# Substitutions in a minibinder against acyl-homoserine-lactone synthase

The target was acyl-homoserine-lactone synthase from Betaproteobacteria.

Target sequence: MNATITIGAQKHFDLDVLADMYRLRAKVFGERMGWEVAILSGMEIDGYDALSPHYLLVHDEKNTLCGCWRLLPTVGPYMLRDTFGQLLHGQSAPSSPDVWELSRFAIVSPTKGGFGFAALVLDTMREVVRFADRMGIARYVTVTTTAVERMLRMAGIETHRFGPPIRIGVENAVGLTIELGAQTHQALFEQVEEAH

Starting binder sequence: SDEEEILNLLEKFLSLSDELAKLIKEVWEEAKKTGKDAEVELSRSFTKKSSKIIYKFRAVVEVKNGELDYKWYFFKDGKKVKLLQGF

All structures and outcomes here are a model's predictions, plausible but untested by experiment.

## W72Q and L84N

The first candidate, W72Q with L84N, was predicted to be harmful, so the starting binder remained the working design. W72, on the binder's third strand, had rested against target G47 and Y48, while L84, in its tail, had met target W35. The variant could not be placed reliably. Trading hydrophobic side chains for amides probably cost packing, though either change could have been responsible.

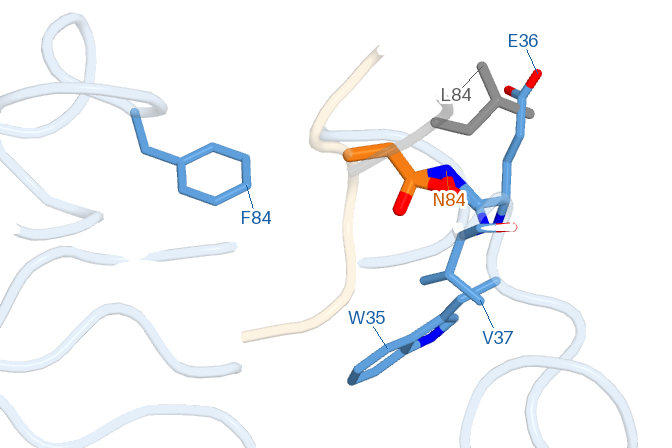
Binder L84N near target W35 and F84, with the old side chain gray, the new one orange and target residues blue. The close-ups each come from a single predicted structure, whose polar contacts are dashed; only those that persist from model to model count as bonds in the text.

## S17N, I24E and Q85Y

Together, S17N, I24E and Q85Y were predicted to be very harmful. On the binder's helix, S17 had hydrogen-bonded to target Q10 and the D49 backbone, and I24 had lain against target L51 and P77. Binder Q85 had only grazed target M33. No dependable complex emerged, but a carboxylate beside leucine and proline was a plausible liability.

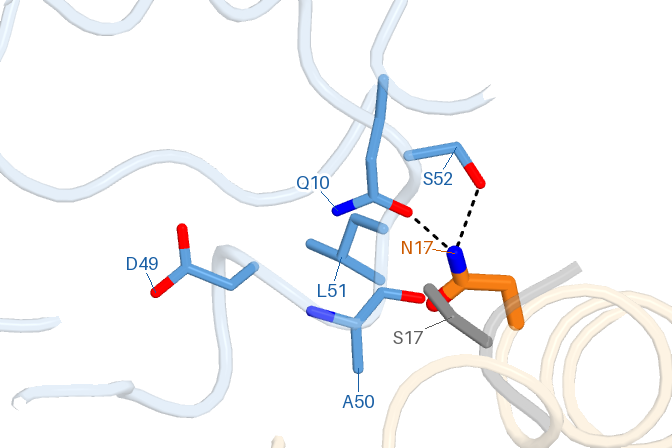
Binder S17N with target Q10, D49 and S52.

## L14S, D69Y and W72K

The prediction for L14S, D69Y and W72K was also very harmful. Binder L14 had contacted target Q10 and L18, and W72 had covered target G47 and Y48. Replacing binder D69 removed a negative charge near target D82, but lost hydrophobic surface may have outweighed any relief. Where the new side chains sat was uncertain.

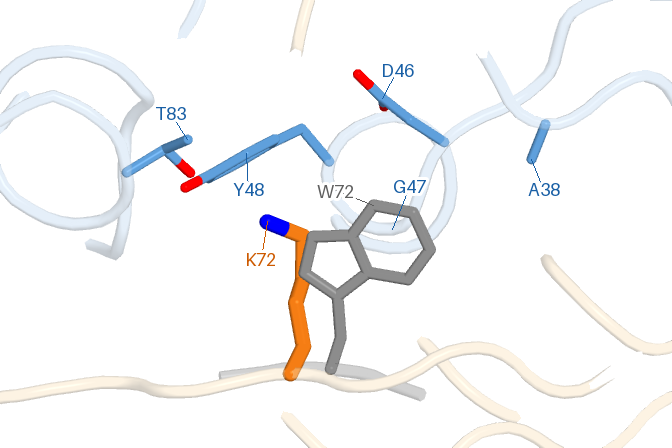
Binder W72K beside target D46, G47 and Y48.

## F57A, F74M and F87G

Combining F57A, F74M and F87G was predicted to do great harm. F57, on the binder's second strand, had sat against target G47 and A50, whereas F74 had just brushed target A38 and I39. The binder's terminal F87 had nestled among target residues including F84, V143 and I168. With three rings removed and no trustworthy placement, the loss could not be assigned to any one.

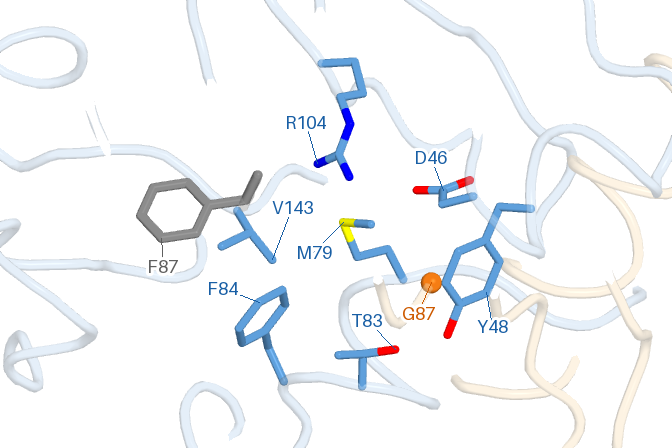
Binder F87G near target F84, R104 and V143, with the variant laid onto the earlier design's pose.

## I6Y and L7E

I6Y with L7E was predicted to be harmless, but offered no gain and was not kept. On the binder's helix, Y6 preserved isoleucine's contact with target M43 and added S41, while E7 gave up leucine's contact with target L15. Other losses included the salt bridge from binder E3 to target R23. This end of the helix appeared tolerant, although gains and losses may simply have cancelled.

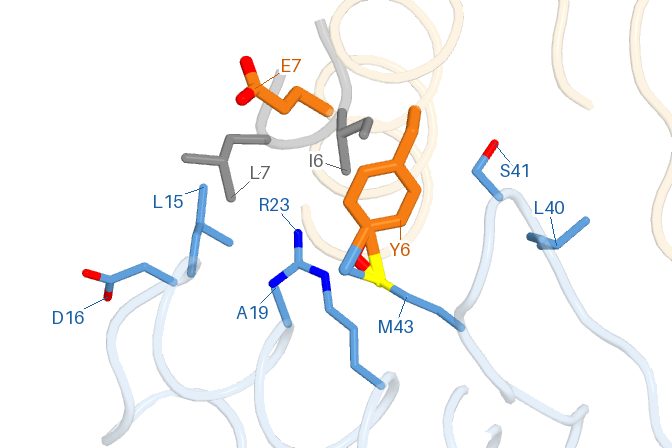
Binder I6Y and L7E with target L15, R23, S41 and M43.

## L20E and F87V

The candidate carrying L20E and F87V came out as very harmful in the prediction. Binder L20 had made only glancing contact with target A50, and F87 had been extensively packed. Valine may have been too small to replace the ring, or glutamate unwelcome beside a nonpolar surface. The variant's position was too uncertain to tell.

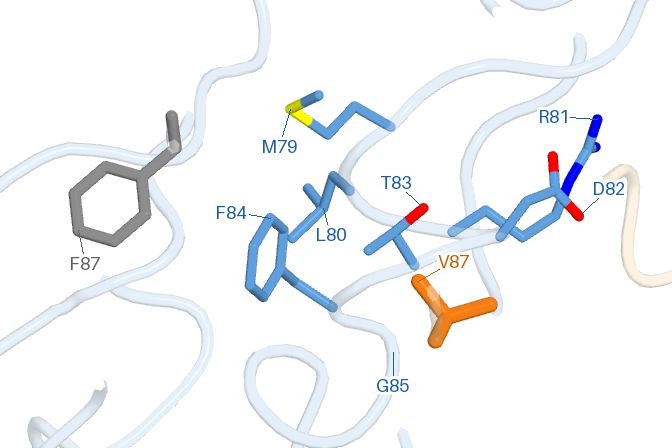
Binder F87V near target T83 and F84, with the variant superimposed on the earlier design's pose.

## S17A and W72Q

S17A paired with W72Q was predicted to be harmful, and gave no reliable arrangement. Alanine lacked the hydroxyl that had bonded to target Q10 and D49, and glutamine lacked the broad face that had covered target G47 and Y48. Binder W72 had now been replaced in three unsuccessful candidates, which suggested that its ring mattered, though it was never changed alone.

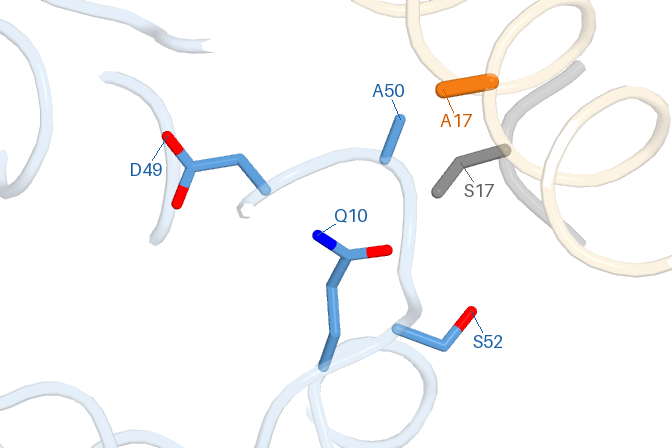
Binder S17A beside target Q10, D49, A50 and S52.

## E11F, W28Y and Y70H

A strongly harmful effect was predicted for E11F, W28Y and Y70H. Binder E11 had touched target L15, W28 had leaned on target R81, and Y70, on the third strand, had met target P77 and D82. The new contacts could not be established. Histidine, smaller than tyrosine, may have covered the proline less well, but the helix substitutions could also have contributed.

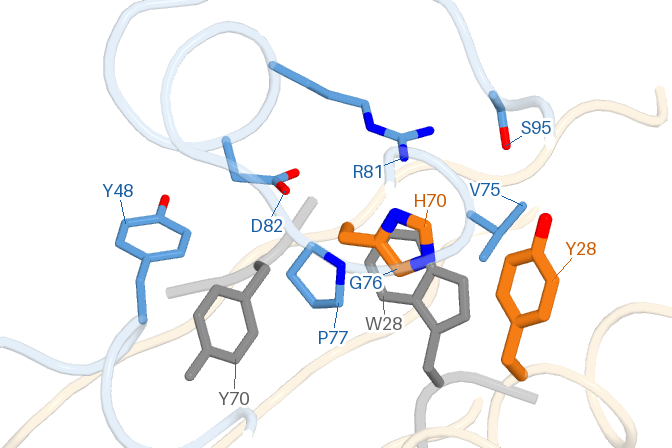
Binder Y70H and W28Y around target P77, R81 and D82.

## E3D and L10F

E3D and L10F were predicted to be harmless, leaving the working design unchanged. Binder D3 exchanged the salt bridge to target R23 for a backbone hydrogen bond with target S41. Binder L10 had fitted among target L15, L18, A19 and Y22, whereas F10 met target I45. The binder shifted, bringing its L7 onto target L40 and S41, which perhaps compensated.

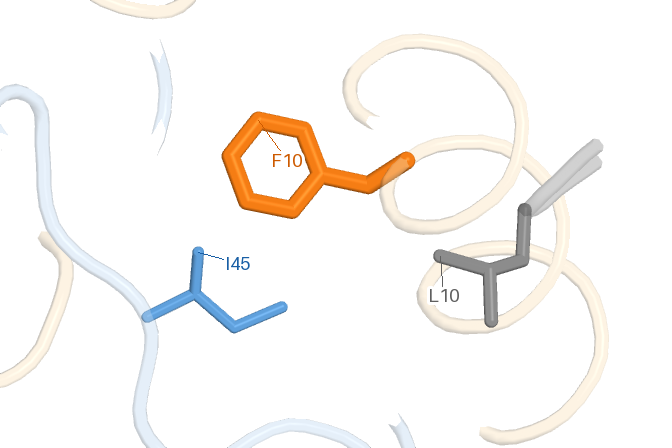
Binder L10F beside target I45, with the old binder laid onto the new pose.

## E3R, Y55L and L68K

The set E3R, Y55L and L68K was predicted to be harmful. Arginine reversed the charge that had paired with target R23, and leucine replaced a second-strand ring resting on target L40. Binder L68 had lacked a consistent partner. Repulsion or poorer packing could explain the result, but there was no credible complex to check.

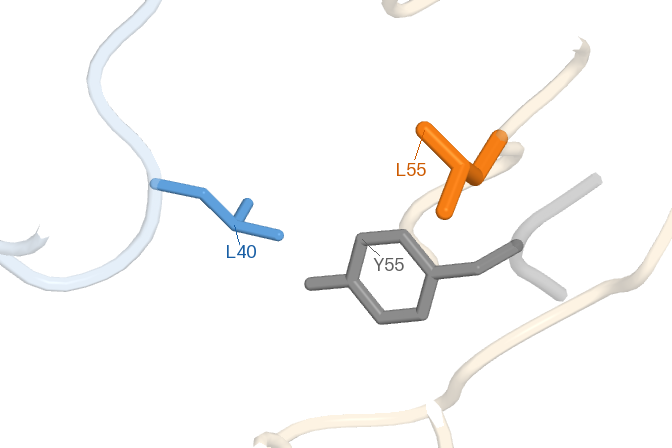
Binder Y55L next to target L40.

## W28V, Y55V and G86Y

W28V, Y55V and G86Y were likewise predicted to be harmful, with the binder's placement unresolved. The valines replaced aromatic residues that had reached target R81 and L40. In the binder's tail, the G86 backbone had hydrogen-bonded to target R104, and a bulky tyrosine might have hindered that approach.

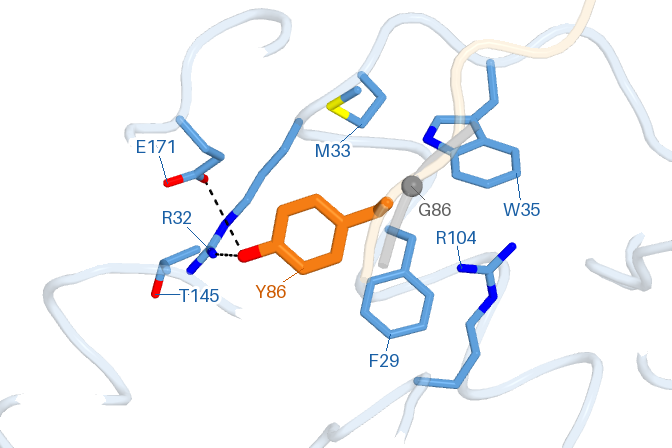
Binder G86Y among target M33, W35, R104 and E171.

## I6D and V61F

I6D with V61F was predicted to be very helpful, and this candidate became the working design. Binder I6 had contacted target M43, whereas D6 hydrogen-bonded to target S41. On the second strand, V61 had lacked a steady partner, but F61 reached target P77, and aromatic rings generally stack well on proline. Binder Y70 also gained a backbone hydrogen bond with target D82, while S17 lost its bond to target D49. Either substitution, or both, could have driven the gain.

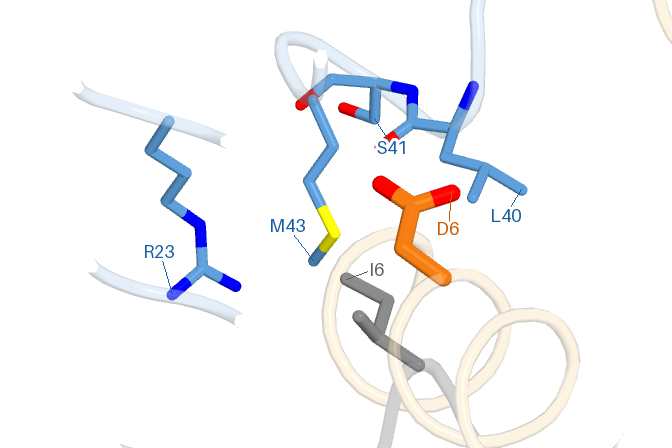
Binder I6D with target R23, L40, S41 and M43.

## E11K, W28K and D69R

Adding E11K, W28K and D69R was predicted to be very helpful, and all three were carried forward. Binder K11 kept the contact with target L15. W28 had by then spanned target V75, G76, P77 and R81, yet K28 merely skimmed V75. Binder D69 had lightly touched target D82 and T83, while R69 lay against target R81 despite their like charges.

These contacts did not readily explain the gain. The added positive charge may have suited acidic target residues such as D16 and D82, and binder S17 also acquired a hydrogen bond to target S52.

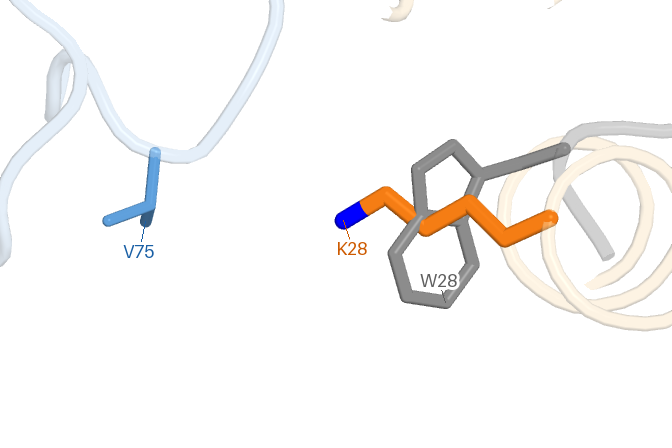
Binder W28K near target V75, with the old binder overlaid on the new pose.

## F61Y, K82H and F87L

Against this working design, F61Y, K82H and F87L were predicted to be very harmful and were dropped. Binder Y61 lost the contact with target P77. H82 reached target D46 and T83, where lysine had found no lasting partner. L87 met target W35, V143 and T144, whereas F87 had by now only brushed I168. Binder I24 also left target P77, so uncovering that proline may have cost more than the tail gained.

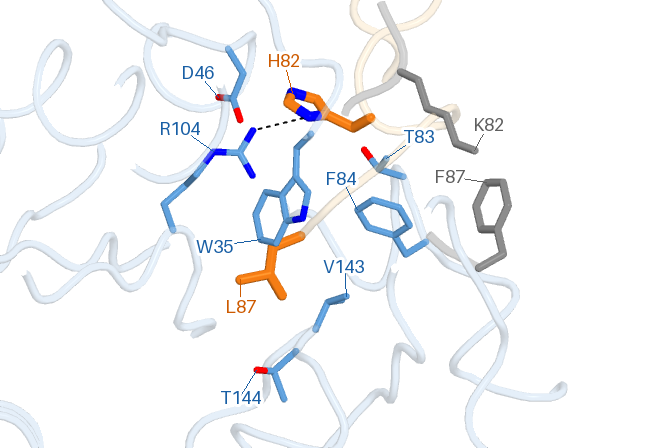
Binder F87L and K82H near target W35, D46, T83 and V143, with the old binder laid onto the new pose.

## L10F, Y55F and L84K

L10F, Y55F and L84K together were predicted to be very harmful and were not retained. Binder residue 10 left target L15, A19 and Y22 for L40 and I45, keeping M43. F55 still met target L40 but lacked tyrosine's hydrogen bond to the S41 backbone. K84, like the leucine before it, made little contact. The binder shifted, and its D6 lost hold of target S41 too. Since L10F had been tolerated in another background, losing both bonds to S41 was a plausible cause.

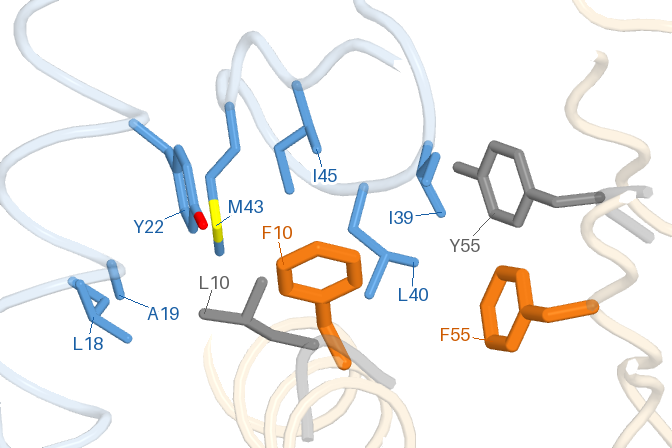
Binder L10F and Y55F with target A19, Y22, L40 and I45.

## What the target wants from a binder

The best design carried I6D, E11K, W28K, V61F and D69R. It was predicted to be far better than the start, with a confidently modelled interface.

Final binder sequence: SDEEEDLNLLKKFLSLSDELAKLIKEVKEEAKKTGKDAEVELSRSFTKKSSKIIYKFRAVFEVKNGELRYKWYFFKDGKKVKLLQGF

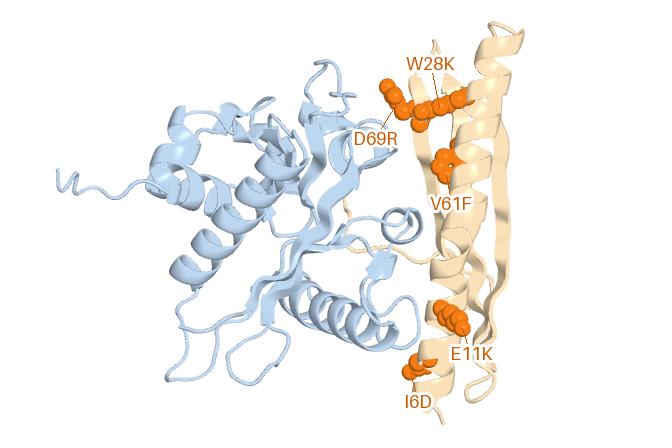
The whole final complex, with the target pale blue, the binder pale orange and side chains that differ from the start as orange spheres.

The predictions favored a binder helix with a hydrophobic face: L7 and L10 around target L15, F13 on target I45 and A50, and L20 and I24 on target L51 and P77. The binder's strands supplied aromatic rings, with F57, Y70 and W72 around target G47, and F61 and Y70 on target P77. Hydrogen bonds ran from binder D6, K48 and Y55 to target S41, and from binder S17 to target S52. Basic residues at binder positions 11, 28 and 69 were favored as a group.

The predictions argued against shrinking the strand aromatics, putting acids at binder positions 20 or 24, and swapping phenylalanine and tyrosine at 55 or 61. Every candidate replacing binder F87 also fared badly, although the tail made no firm contact in the final complex. Because substitutions always came in groups, each preference for a single position remained an inference.